# Antibody variants against an HTH IS408-type domain

The target was an HTH IS408-type domain-containing protein from Hyphomicrobiales.

Target sequence: MPKRKQARRTTVKDIRTILRLTHEYKLSLRDVSLRLNLSKSTVATYLYRAREAGLGWPLDAQHDDDGVLRKLLFQRAGRPPQG

Starting antibody Fv, numbered sequentially along each chain: VH: QVQLQQPGAELVRPGASVKLSCKASGYEFDDYLINWFKQRPDQGLEWIGRIFPLLLATHYNQKFKDKAILTVDRSSSTAYMQLSSLTSEDSAVYYCTRSDVSISELDIQRYWGQGTSVTVSS VL: DVVMTQTPLSLPVSLGDQASISCRSSQTVLSSSGDTWLHWYLQKPGQSPKLLIYKVSNRESGVPDRFSGSGSGTDFTLKISRVEAEDLGVYFCSQTLQLPLTFGGGTKLEIK

Backbone model:
């Protein structure tokens, strides 16, 4: 496994899985991190962003959409990701 | 068991600064938020701010933005709050708490330190 | 800021009485997911606050069933069905939907 490549990019599918594992399955940051092969900091970043965006769990119908989640959780100062 | 240890009292002079400590044990310090609260007998509880040690992310109540600085020392599992330019208005009990980052918990305060009584006296 | 208003400020009771404490928020604390982020704490003399009820009506582990919470919209109530000596102290409501986190001014439950 080449360590010098950039870290695995987080997808909207990963974000949805982070939210489910944390809130539905009650997994710790460590357990989510290990299960998804993402750093604890990456998992924590998206949990924190979800909190700042005012998301709840389970996601209501308006937020249970990959395009909506991408806009809310990938949105920073700068260019949005290509959909 | 989760514990948050705070010194019982601090006596300080007006105009000085004080750095209050909150030593955590019984859990993974980095993975949870630390909040700080001020309590005066006739003013109730006021939220000062919070810090997320894993991300070094802070959020301050605007009322305290020029009064308080929140930091952590992850190697000693200790959170700090520095209060500056102390006046008699700063005499209060100060609590640290632990809360979860989970959106199903939204800063429900389950774990409290015992509080530090700060007295500002000339 | 969400202002939390508690009444009464002082509530004298006899042991065994029912007690009822009111909390009103200046705006809704209902999130889009359907949770209402209103909580109750008890602070006994010389102690830190202790969580009693979270999200309106959920008792924290170890809290006796004589404590119950209710309410909706902006009006919330904490009830104690039979006050015991260990229940004396100051009760606070709190909201955590919006920052800054805010508390009611407190209700002191005390013996007549």
């Amino acid at each position: 496994m080449p360590k010098r490549k950039q870290a695995r990019r987080t997808t909207v599918k990963d974000i949805r899985t982070i939210l489910r594992l944390t809130h539905e399955y009650k997994l710790s940051l460590r357990d989510v991190s290990l299960r998804l092969n993402l750093s604890k900091s990456t998992v924590a970043t998206y949990l924190y962003r979800a909190r700042e965006a005012g998301l709840g769990w389970p996601l209501d119908a308006q937020h249970d959409d990959d395009g909506v989640l991408r806009k809310l959780l990938f949105q920073r100062a700068g260019r949005p990701p290509q959909g | 068991q989760v514990q948050l240890q705070q010194p019982g009292a601090e006596l300080v002079r007006p105009g000085a600064s004080v750095k209050l400590s909150c030593k955590a044990s019984g859990y993974e310090f980095d993975d949870y938020l630390i909040n700080w609260f001020k309590q005066r007998p006739d003013q109730g509880l006021e939220w000062i701010g919070r810090i997320f040690p894993l991300l070094l992310a802070t959020h301050y109540n605007q009322k305290f933005k020029d009064k308080a600085i929140l930091t952590v020392d992850r190697s000693s599992s200790t959170a700090y709050m520095q209060l500056s330019s102390l006046t008699s208005e700063d005499s209060a009990v100060y609590y640290c708490t632990r809360s979860d980052v989970s959106i199903s918990e939204l800063d429900i305060q389950r774990y409290w330190g015992q509080g530090t009584s700060v007295t500002v006296s000339s | 800021d969400v202002v939390m208003t508690q009444t009464p400020l002082s509530l004298p009771v006899s042991l065994g009485d029912q007690a009822s404490i009111s909390c009103r928020s200046s705006q809704t604390v209902l999130s889009s997911s359907g949770d209402t982020w209103l909580h109750w704490y008890l602070q006994k003399p010389g102690q830190s606050p202790k969580l009693l009820i979270y999200k309106v009506s959920n008792r924290e582990s170890g809290v006796p069933d004589r404590f119950s919470g209710s309410g909706s919209g902006t009006d919330f109530t904490l009830k104690i069905s039979r006050v015991e000596a260990e229940d004396l102290g100051v009760y606070f409501c709190s909201q955590t939907l919006q920052l800054p986190l805010t508390f009611g001014g407190g209700t002191k439950l005390e013996i007549k």

All structures and binding outcomes here were predicted by computation, and none was measured in an experiment.

## The heavy loops near target Lys40

Variant 1 carried heavy L54T/L55Y. Heavy Leu54 had rested against target Lys40, and heavy Leu55 against target Ser41, Ala44 and Tyr48. The calculation strongly disfavored the pair. No reliable binding pose emerged, so neither mutation could be blamed individually, and the starting design remained the running best.

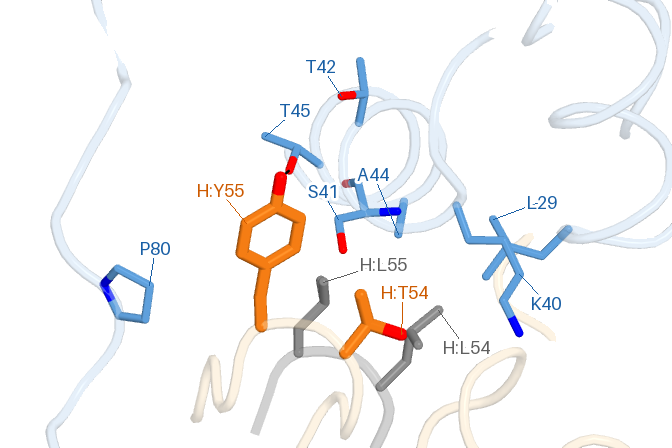
Heavy L54T/L55Y near target Lys40, Ser41 and Ala44, with old side chains in gray, new ones in orange and target residues in blue. Each close-up shows one of several predicted models, with close polar atoms joined by dashes; the discussion ignores those that don't recur across predictions.

Variant 2 was heavy D31L, in CDR-H1, where the aspartate had touched target Leu29 and formed a salt bridge with target Lys40. The modelled interface improved, and this became the running best. The leucine lay against target Leu29, Lys40 and Ser41, while heavy Glu28 took over the bridge to Lys40 and heavy Arg50 gained one to target Glu52. Some contacts of heavy Leu54, Leu55 and Ser102 disappeared. A nonpolar side chain probably suited Leu29 and the hydrocarbon stem of Lys40 better than a carboxylate did.

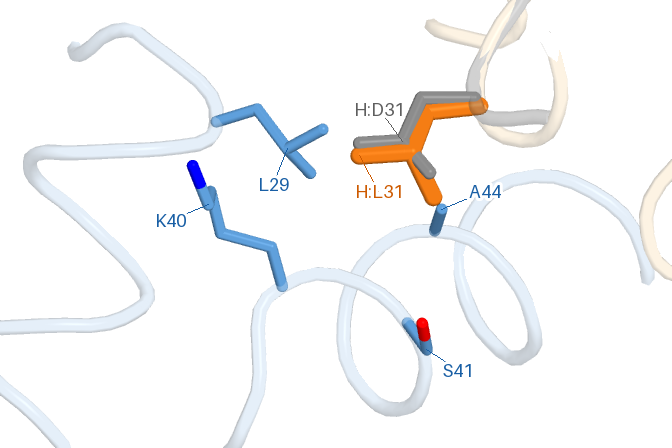
Heavy D31L beside target Leu29, Lys40, Ser41 and Ala44, with the old binder laid onto the new pose.

## Around target Tyr48, Arg51 and His23

Variant 3 combined heavy L33Y/I103H/D107E. Heavy Leu33 had contacted target Tyr48, heavy Ile103 had lain among target His23, Arg51 and Gly56, and heavy Asp107 had paired with Arg51. The combination was predicted to be highly deleterious. The new tyrosine kept the Tyr48 contact and hydrogen-bonded to target Glu52, and the glutamate preserved the salt bridge. However, the histidine lost touch with Arg51, and light Lys55 came close to the similarly charged target Lys26. Poorer nonpolar packing at heavy 103 was one possible cause.

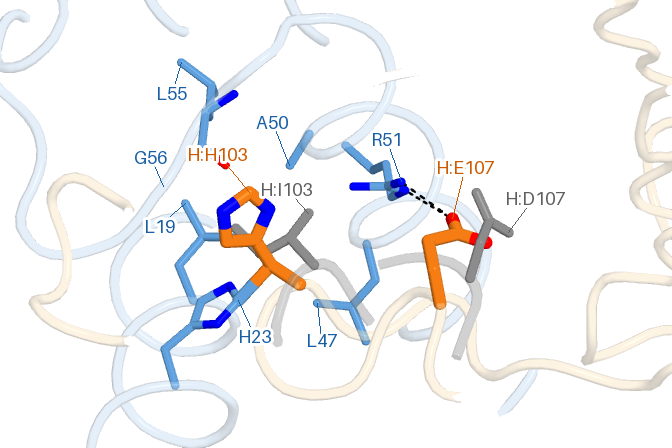
Heavy I103H/D107E with target His23, Leu47, Arg51 and Gly56.

Variant 4 tested heavy F52I alone, replacing a CDR-H2 ring that had sat against target Ala44 and Tyr48. The modelled interface deteriorated sharply, leaving no dependable pose. A shorter, branched side chain presumably could not replace the broad, flat surface that phenylalanine offered this target helix.

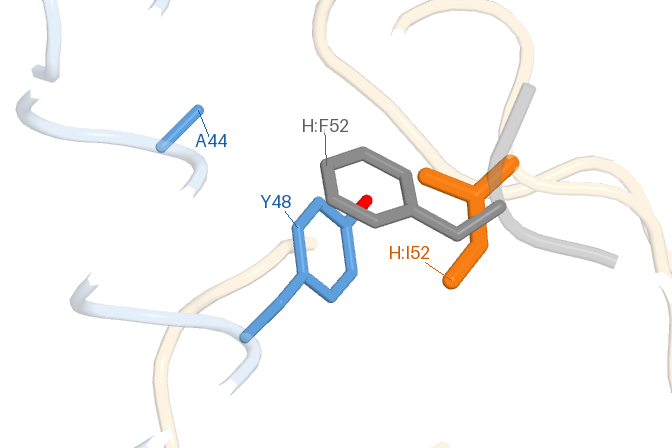
Heavy F52I beside target Ala44 and Tyr48.

Variant 5, heavy F52I/S104T, removed the same ring along with a serine that had touched target His23. It was heavily disfavored by the calculation and again could not be placed with confidence. Since F52I had done as much alone, this revealed little about the threonine.

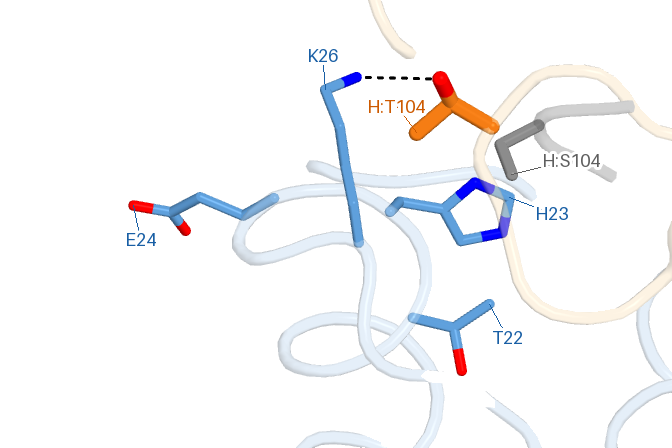
Heavy S104T near target Thr22, His23, Glu24 and Lys26.

Variant 6 introduced heavy F52H/A57S/I103L. Heavy Phe52 had contacted target Ala44 and Tyr48, heavy Ala57 had also met Tyr48, and heavy Ile103 had touched target His23, Arg51 and Gly56. The predicted effect was severely deleterious, with no trustworthy pose. A smaller, polar ring may have been a poor substitute for phenylalanine, although either accompanying mutation could have contributed.

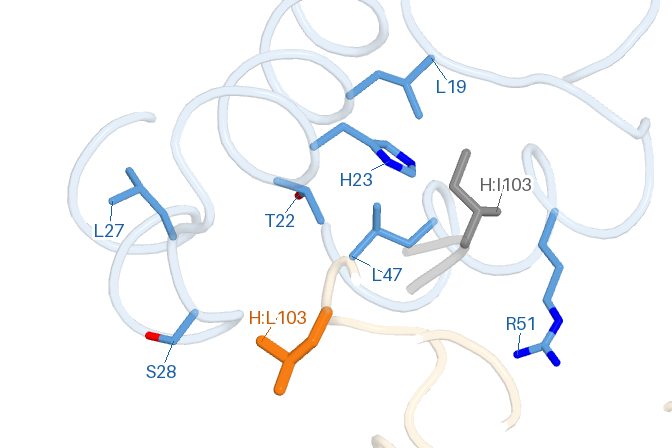
Heavy I103L near target His23, Leu47 and Arg51, with the variant laid onto the earlier design's pose.

Variant 7 was heavy A57D/T58I. The alanine had rested on target Tyr48, and the threonine had made no consistent target contact. The calculation favored this pair, which joined D31L in the running best. Heavy Asp57 stayed against Tyr48 and added a hydrogen bond to it, despite lying near the negative charge of target Glu52. Heavy Ile58 made no lasting contact. The hydrogen bond was a plausible source of the gain, but the mutations were not tested separately.

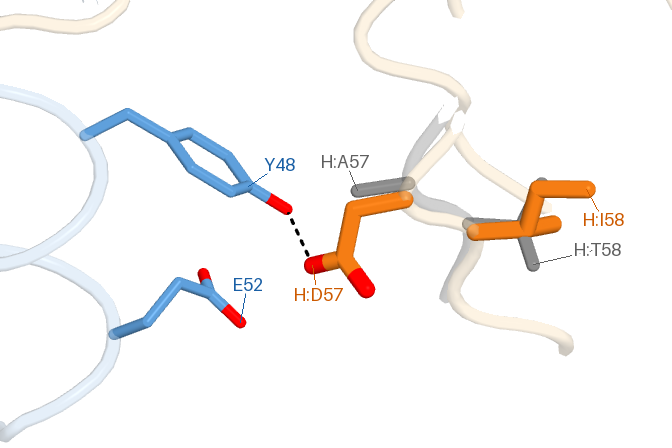
Heavy A57D/T58I with target Tyr48 and Glu52.

## Contacts of CDR-H1 and CDR-H3

Variant 8 joined heavy E28R/L33N with light L99F. Heavy Glu28 had lain against target Lys40 in a salt bridge, heavy Leu33 had touched target Tyr48, and light Leu99 had had no regular target partner. The modelled interface deteriorated greatly. The arginine only grazed Lys40 and target Ser41, the asparagine scarcely reached Tyr48, and the light-chain phenylalanine found no steady contact. Heavy Arg50 gained a hydrogen bond to Tyr48, but heavy Phe52 left target Ala44 and heavy Asp100 lost its backbone hydrogen bond to target Arg51. Both the charge reversal and the thinner packing around Tyr48 may have hurt.

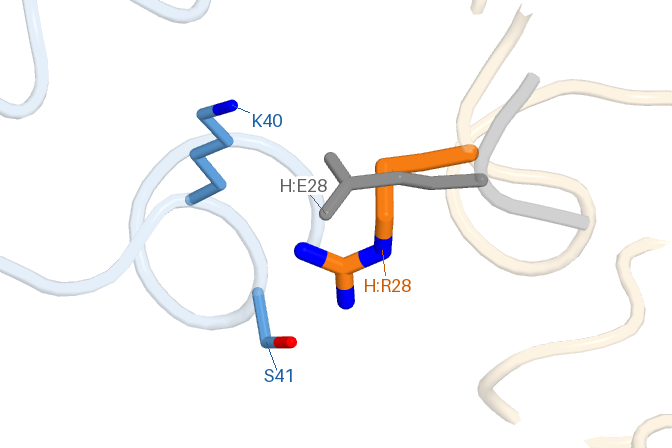
Heavy E28R near target Lys40 and Ser41.

Variant 9 carried heavy L31I/S104K/L106Y. Heavy Leu31 had covered target Leu29, Lys40 and Ser41, heavy Ser104 had touched target His23, and heavy Leu106 had just brushed target Arg51. This set was disfavored by the calculation. The isoleucine kept Leu29 but exchanged Lys40 and Ser41 for target Ala44, and the lysine lay against another positive residue, target Lys26. The tyrosine reached target Tyr48 and Arg51 and hydrogen-bonded to Glu52, while heavy His59 lost Glu52 and heavy Asp100 lost its bond to Arg51. The added contacts apparently did not make up for those displaced.

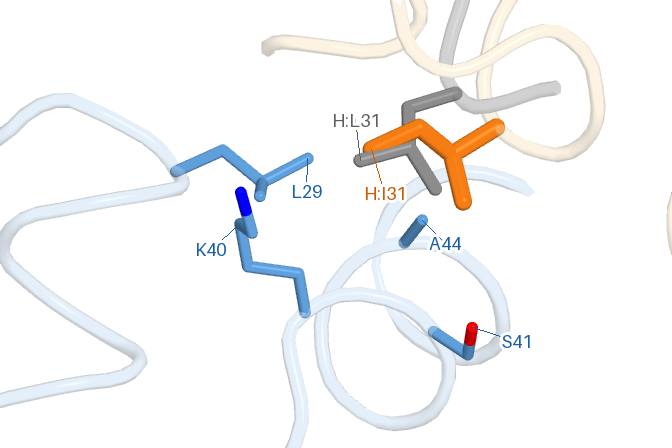
Heavy L31I among target Leu29, Lys40, Ser41 and Ala44.

Variant 10, heavy E28D, shortened the acid that had formed the salt bridge with target Lys40. It was predicted to be neutral, and the running best was kept. The aspartate had no persistent target contact, and heavy Leu55 lost its contact with target Thr45. The bridge therefore seemed to contribute little, perhaps because water competes well for exposed charges.

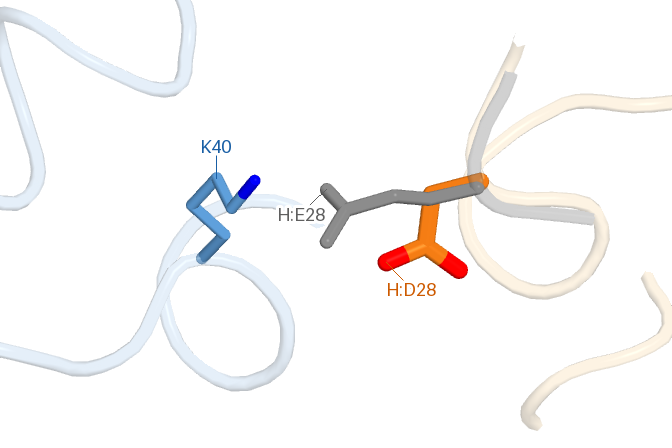
Heavy E28D near target Lys40.

Variant 11 was heavy L106P, at a position that had only skimmed target Arg51. The modelled interface was about as good as before, and the mutation was not retained. Proline also just grazed Arg51, while heavy Ile103 gained target Ala50 and heavy Leu55 lost target Thr45. The leucine had probably supplied little useful packing.

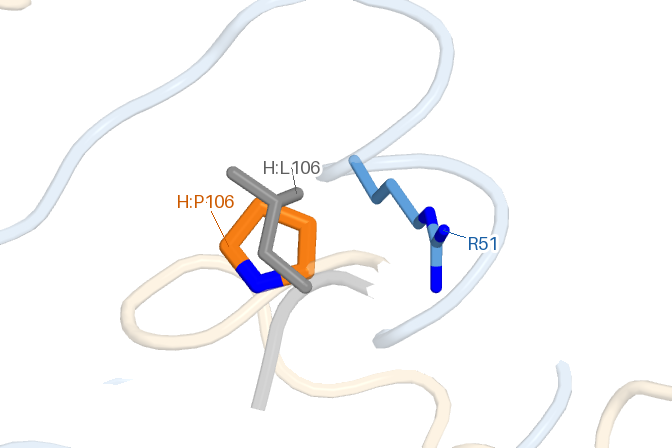
Heavy L106P beside target Arg51.

Variant 12, heavy E28D/L56G, changed the glutamate paired with target Lys40 and a CDR-H2 leucine with no stable target contact. The calculation neither favored nor disfavored it, so the running best stood. The aspartate hardly reached Lys40, the glycine made no steady contact, and heavy Leu55 again left target Thr45. The side chain at heavy 56 appeared dispensable.

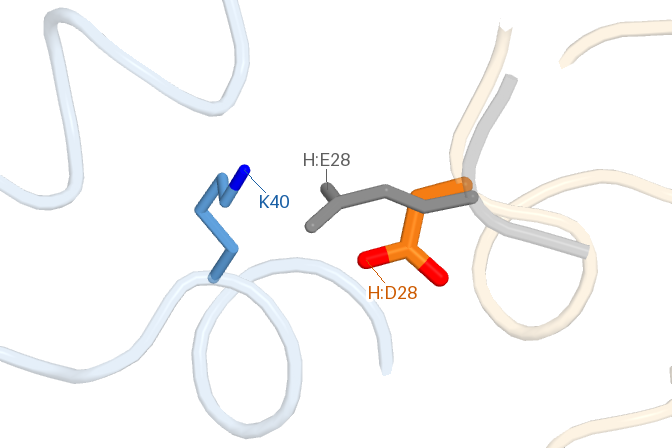
Heavy E28D with target Lys40.

Variant 13 combined heavy L31I/F52M/V101E. Heavy Leu31 had touched target Leu29, Lys40 and Ser41, and heavy Phe52 had touched target Ala44 and Tyr48. Heavy Val101 had rested on target Leu47 and Tyr48, with a backbone hydrogen bond to Arg51. A large deterioration of the modelled interface followed. The pose shifted, leaving the isoleucine with only Ala44, the methionine with only Tyr48 and the glutamate without a steady partner. Heavy Ile103 moved from target His23 and Arg51 to Leu47. Weakening several nonpolar contacts together likely explained the result.

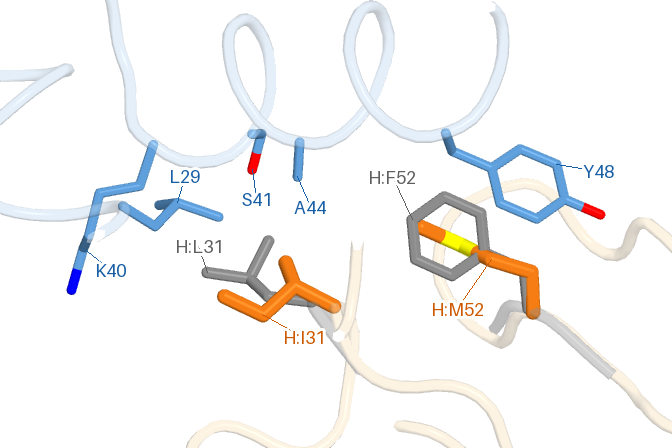
Heavy L31I/F52M with target Leu29, Lys40, Ser41, Ala44 and Tyr48.

## The CDR-H2 and CDR-H3 loops

Variant 14 was heavy D100L/L106G. Heavy Asp100 had formed a backbone hydrogen bond to target Arg51, which heavy Leu106 had touched only lightly. The predicted effect was neutral, and neither mutation was carried forward. Leucine kept the bond, as expected for an interaction made by the main chain, and glycine remained at the fringe of Arg51. Heavy Ile103 traded target Gly56 for neighboring Gly54 and Leu55.

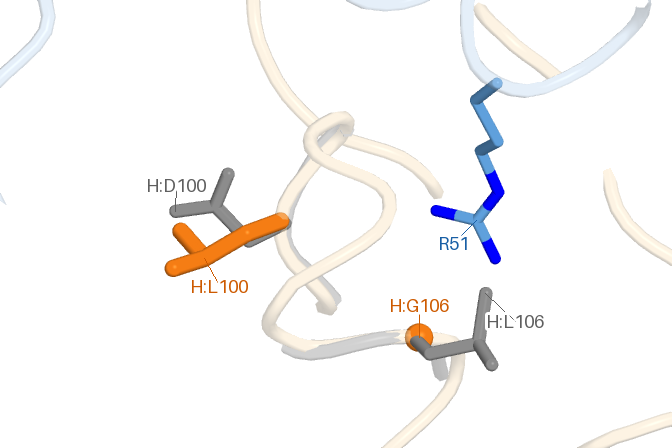
Heavy D100L/L106G near target Arg51.

Variant 15 introduced heavy R50K/D57Y. Heavy Arg50 had bridged to target Glu52 while lying near the positive target Arg51. Heavy Asp57, also near Glu52, had touched and hydrogen-bonded to target Tyr48. The calculation disfavored this pair by a wide margin. Lysine preserved both charge interactions, but the new tyrosine met Tyr48 without a hydrogen bond. Heavy Leu55 lost Tyr48 and heavy His59 lost Glu52, although heavy Val101 gained target Ala44. The bulky ring may have crowded its neighbors, though an effect of the lysine could not be excluded.

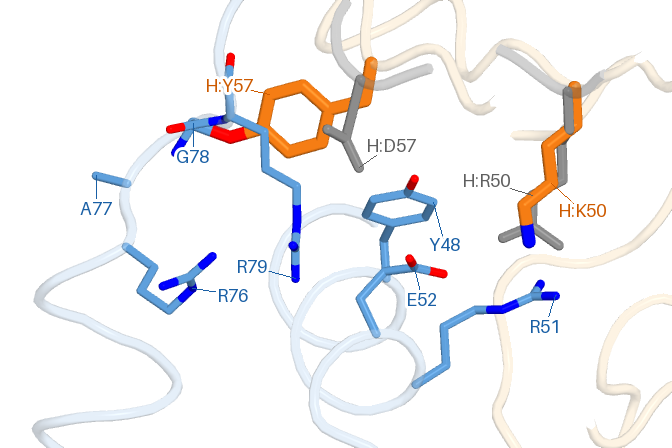
Heavy R50K/D57Y near target Tyr48, Arg51 and Glu52.

Variant 16 carried heavy L56G/V101K/L106G. Heavy Leu56 had lacked a steady target contact, and heavy Leu106 had merely brushed target Arg51. Heavy Val101 had lain against target Leu47 and Tyr48, its backbone bonded to Arg51. The set was predicted to be beneficial and became the running best.

The pose shifted. Heavy Lys101 hydrogen-bonded to the backbone of target Lys26, rested against Ser28 and formed a backbone-to-backbone hydrogen bond with Leu29. Heavy Ile103 left target His23 and took over Leu47 and Tyr48, while heavy Ser104 replaced Asp100 in bonding to Arg51. Neither glycine added a contact. Each had appeared in a neutral variant, which pointed toward the lysine, but their flexibility may also have helped the rearrangement.

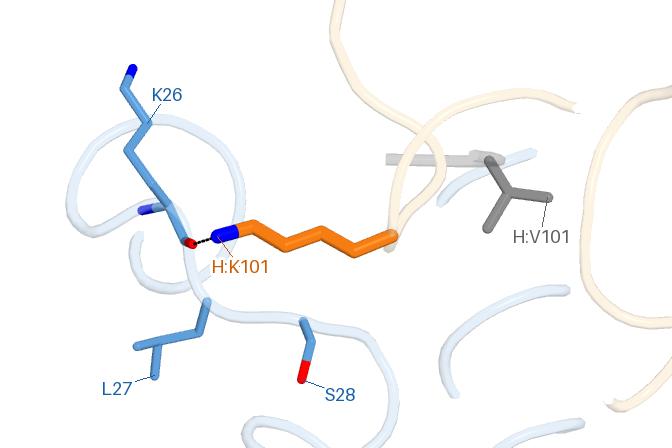
Heavy V101K beside target Lys26, Leu27 and Ser28, with the old binder laid onto the new pose.

## The resulting complex

Variant 16 was the best design overall, carrying heavy D31L/L56G/A57D/T58I/V101K/L106G. The calculation strongly favored it over the start, and its interface was predicted with confidence.

Final sequences: VH: QVQLQQPGAELVRPGASVKLSCKASGYEFDLYLINWFKQRPDQGLEWIGRIFPLLGDIHYNQKFKDKAILTVDRSSSTAYMQLSSLTSEDSAVYYCTRSDKSISEGDIQRYWGQGTSVTVSS VL: DVVMTQTPLSLPVSLGDQASISCRSSQTVLSSSGDTWLHWYLQKPGQSPKLLIYKVSNRESGVPDRFSGSGSGTDFTLKISRVEAEDLGVYFCSQTLQLPLTFGGGTKLEIK

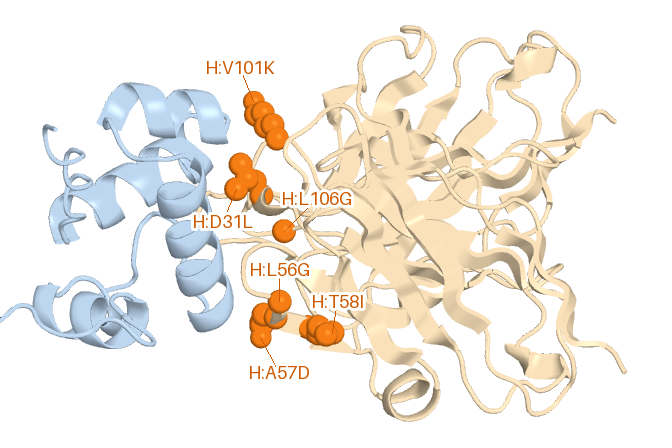
The whole final complex, with the target in pale blue, the binder in pale orange and side chains that differ from the start as orange spheres.

## What the target wants from a binder

The predictions favored nonpolar cover for target Ala44, Leu47 and Tyr48. Heavy Phe52 had the clearest support, joined around Tyr48 by heavy Leu33, Leu55 and Ile103. Leucine was also preferred to aspartate at heavy 31, against target Leu29 and Lys40.

Polar partners completed the favored interface: heavy Asp57 for target Tyr48, heavy Arg50 and His59 for Glu52, heavy Asp107 for Arg51, and heavy Lys101 for the backbone at Lys26 and Leu29. The light chain added Asp35 opposite target Lys26, and Ser32 and Ser33 beside Trp57. Heavy 56 and 106 tolerated glycine, and the salt bridge from heavy 28 appeared optional.

The predictions argued most firmly against replacing heavy Phe52. They also cautioned against arginine at heavy 28, isoleucine at 31, tyrosine at 57, glutamate at 101 and changes to Leu33, Leu54, Leu55 or Ile103, although those warnings came only from combined mutations.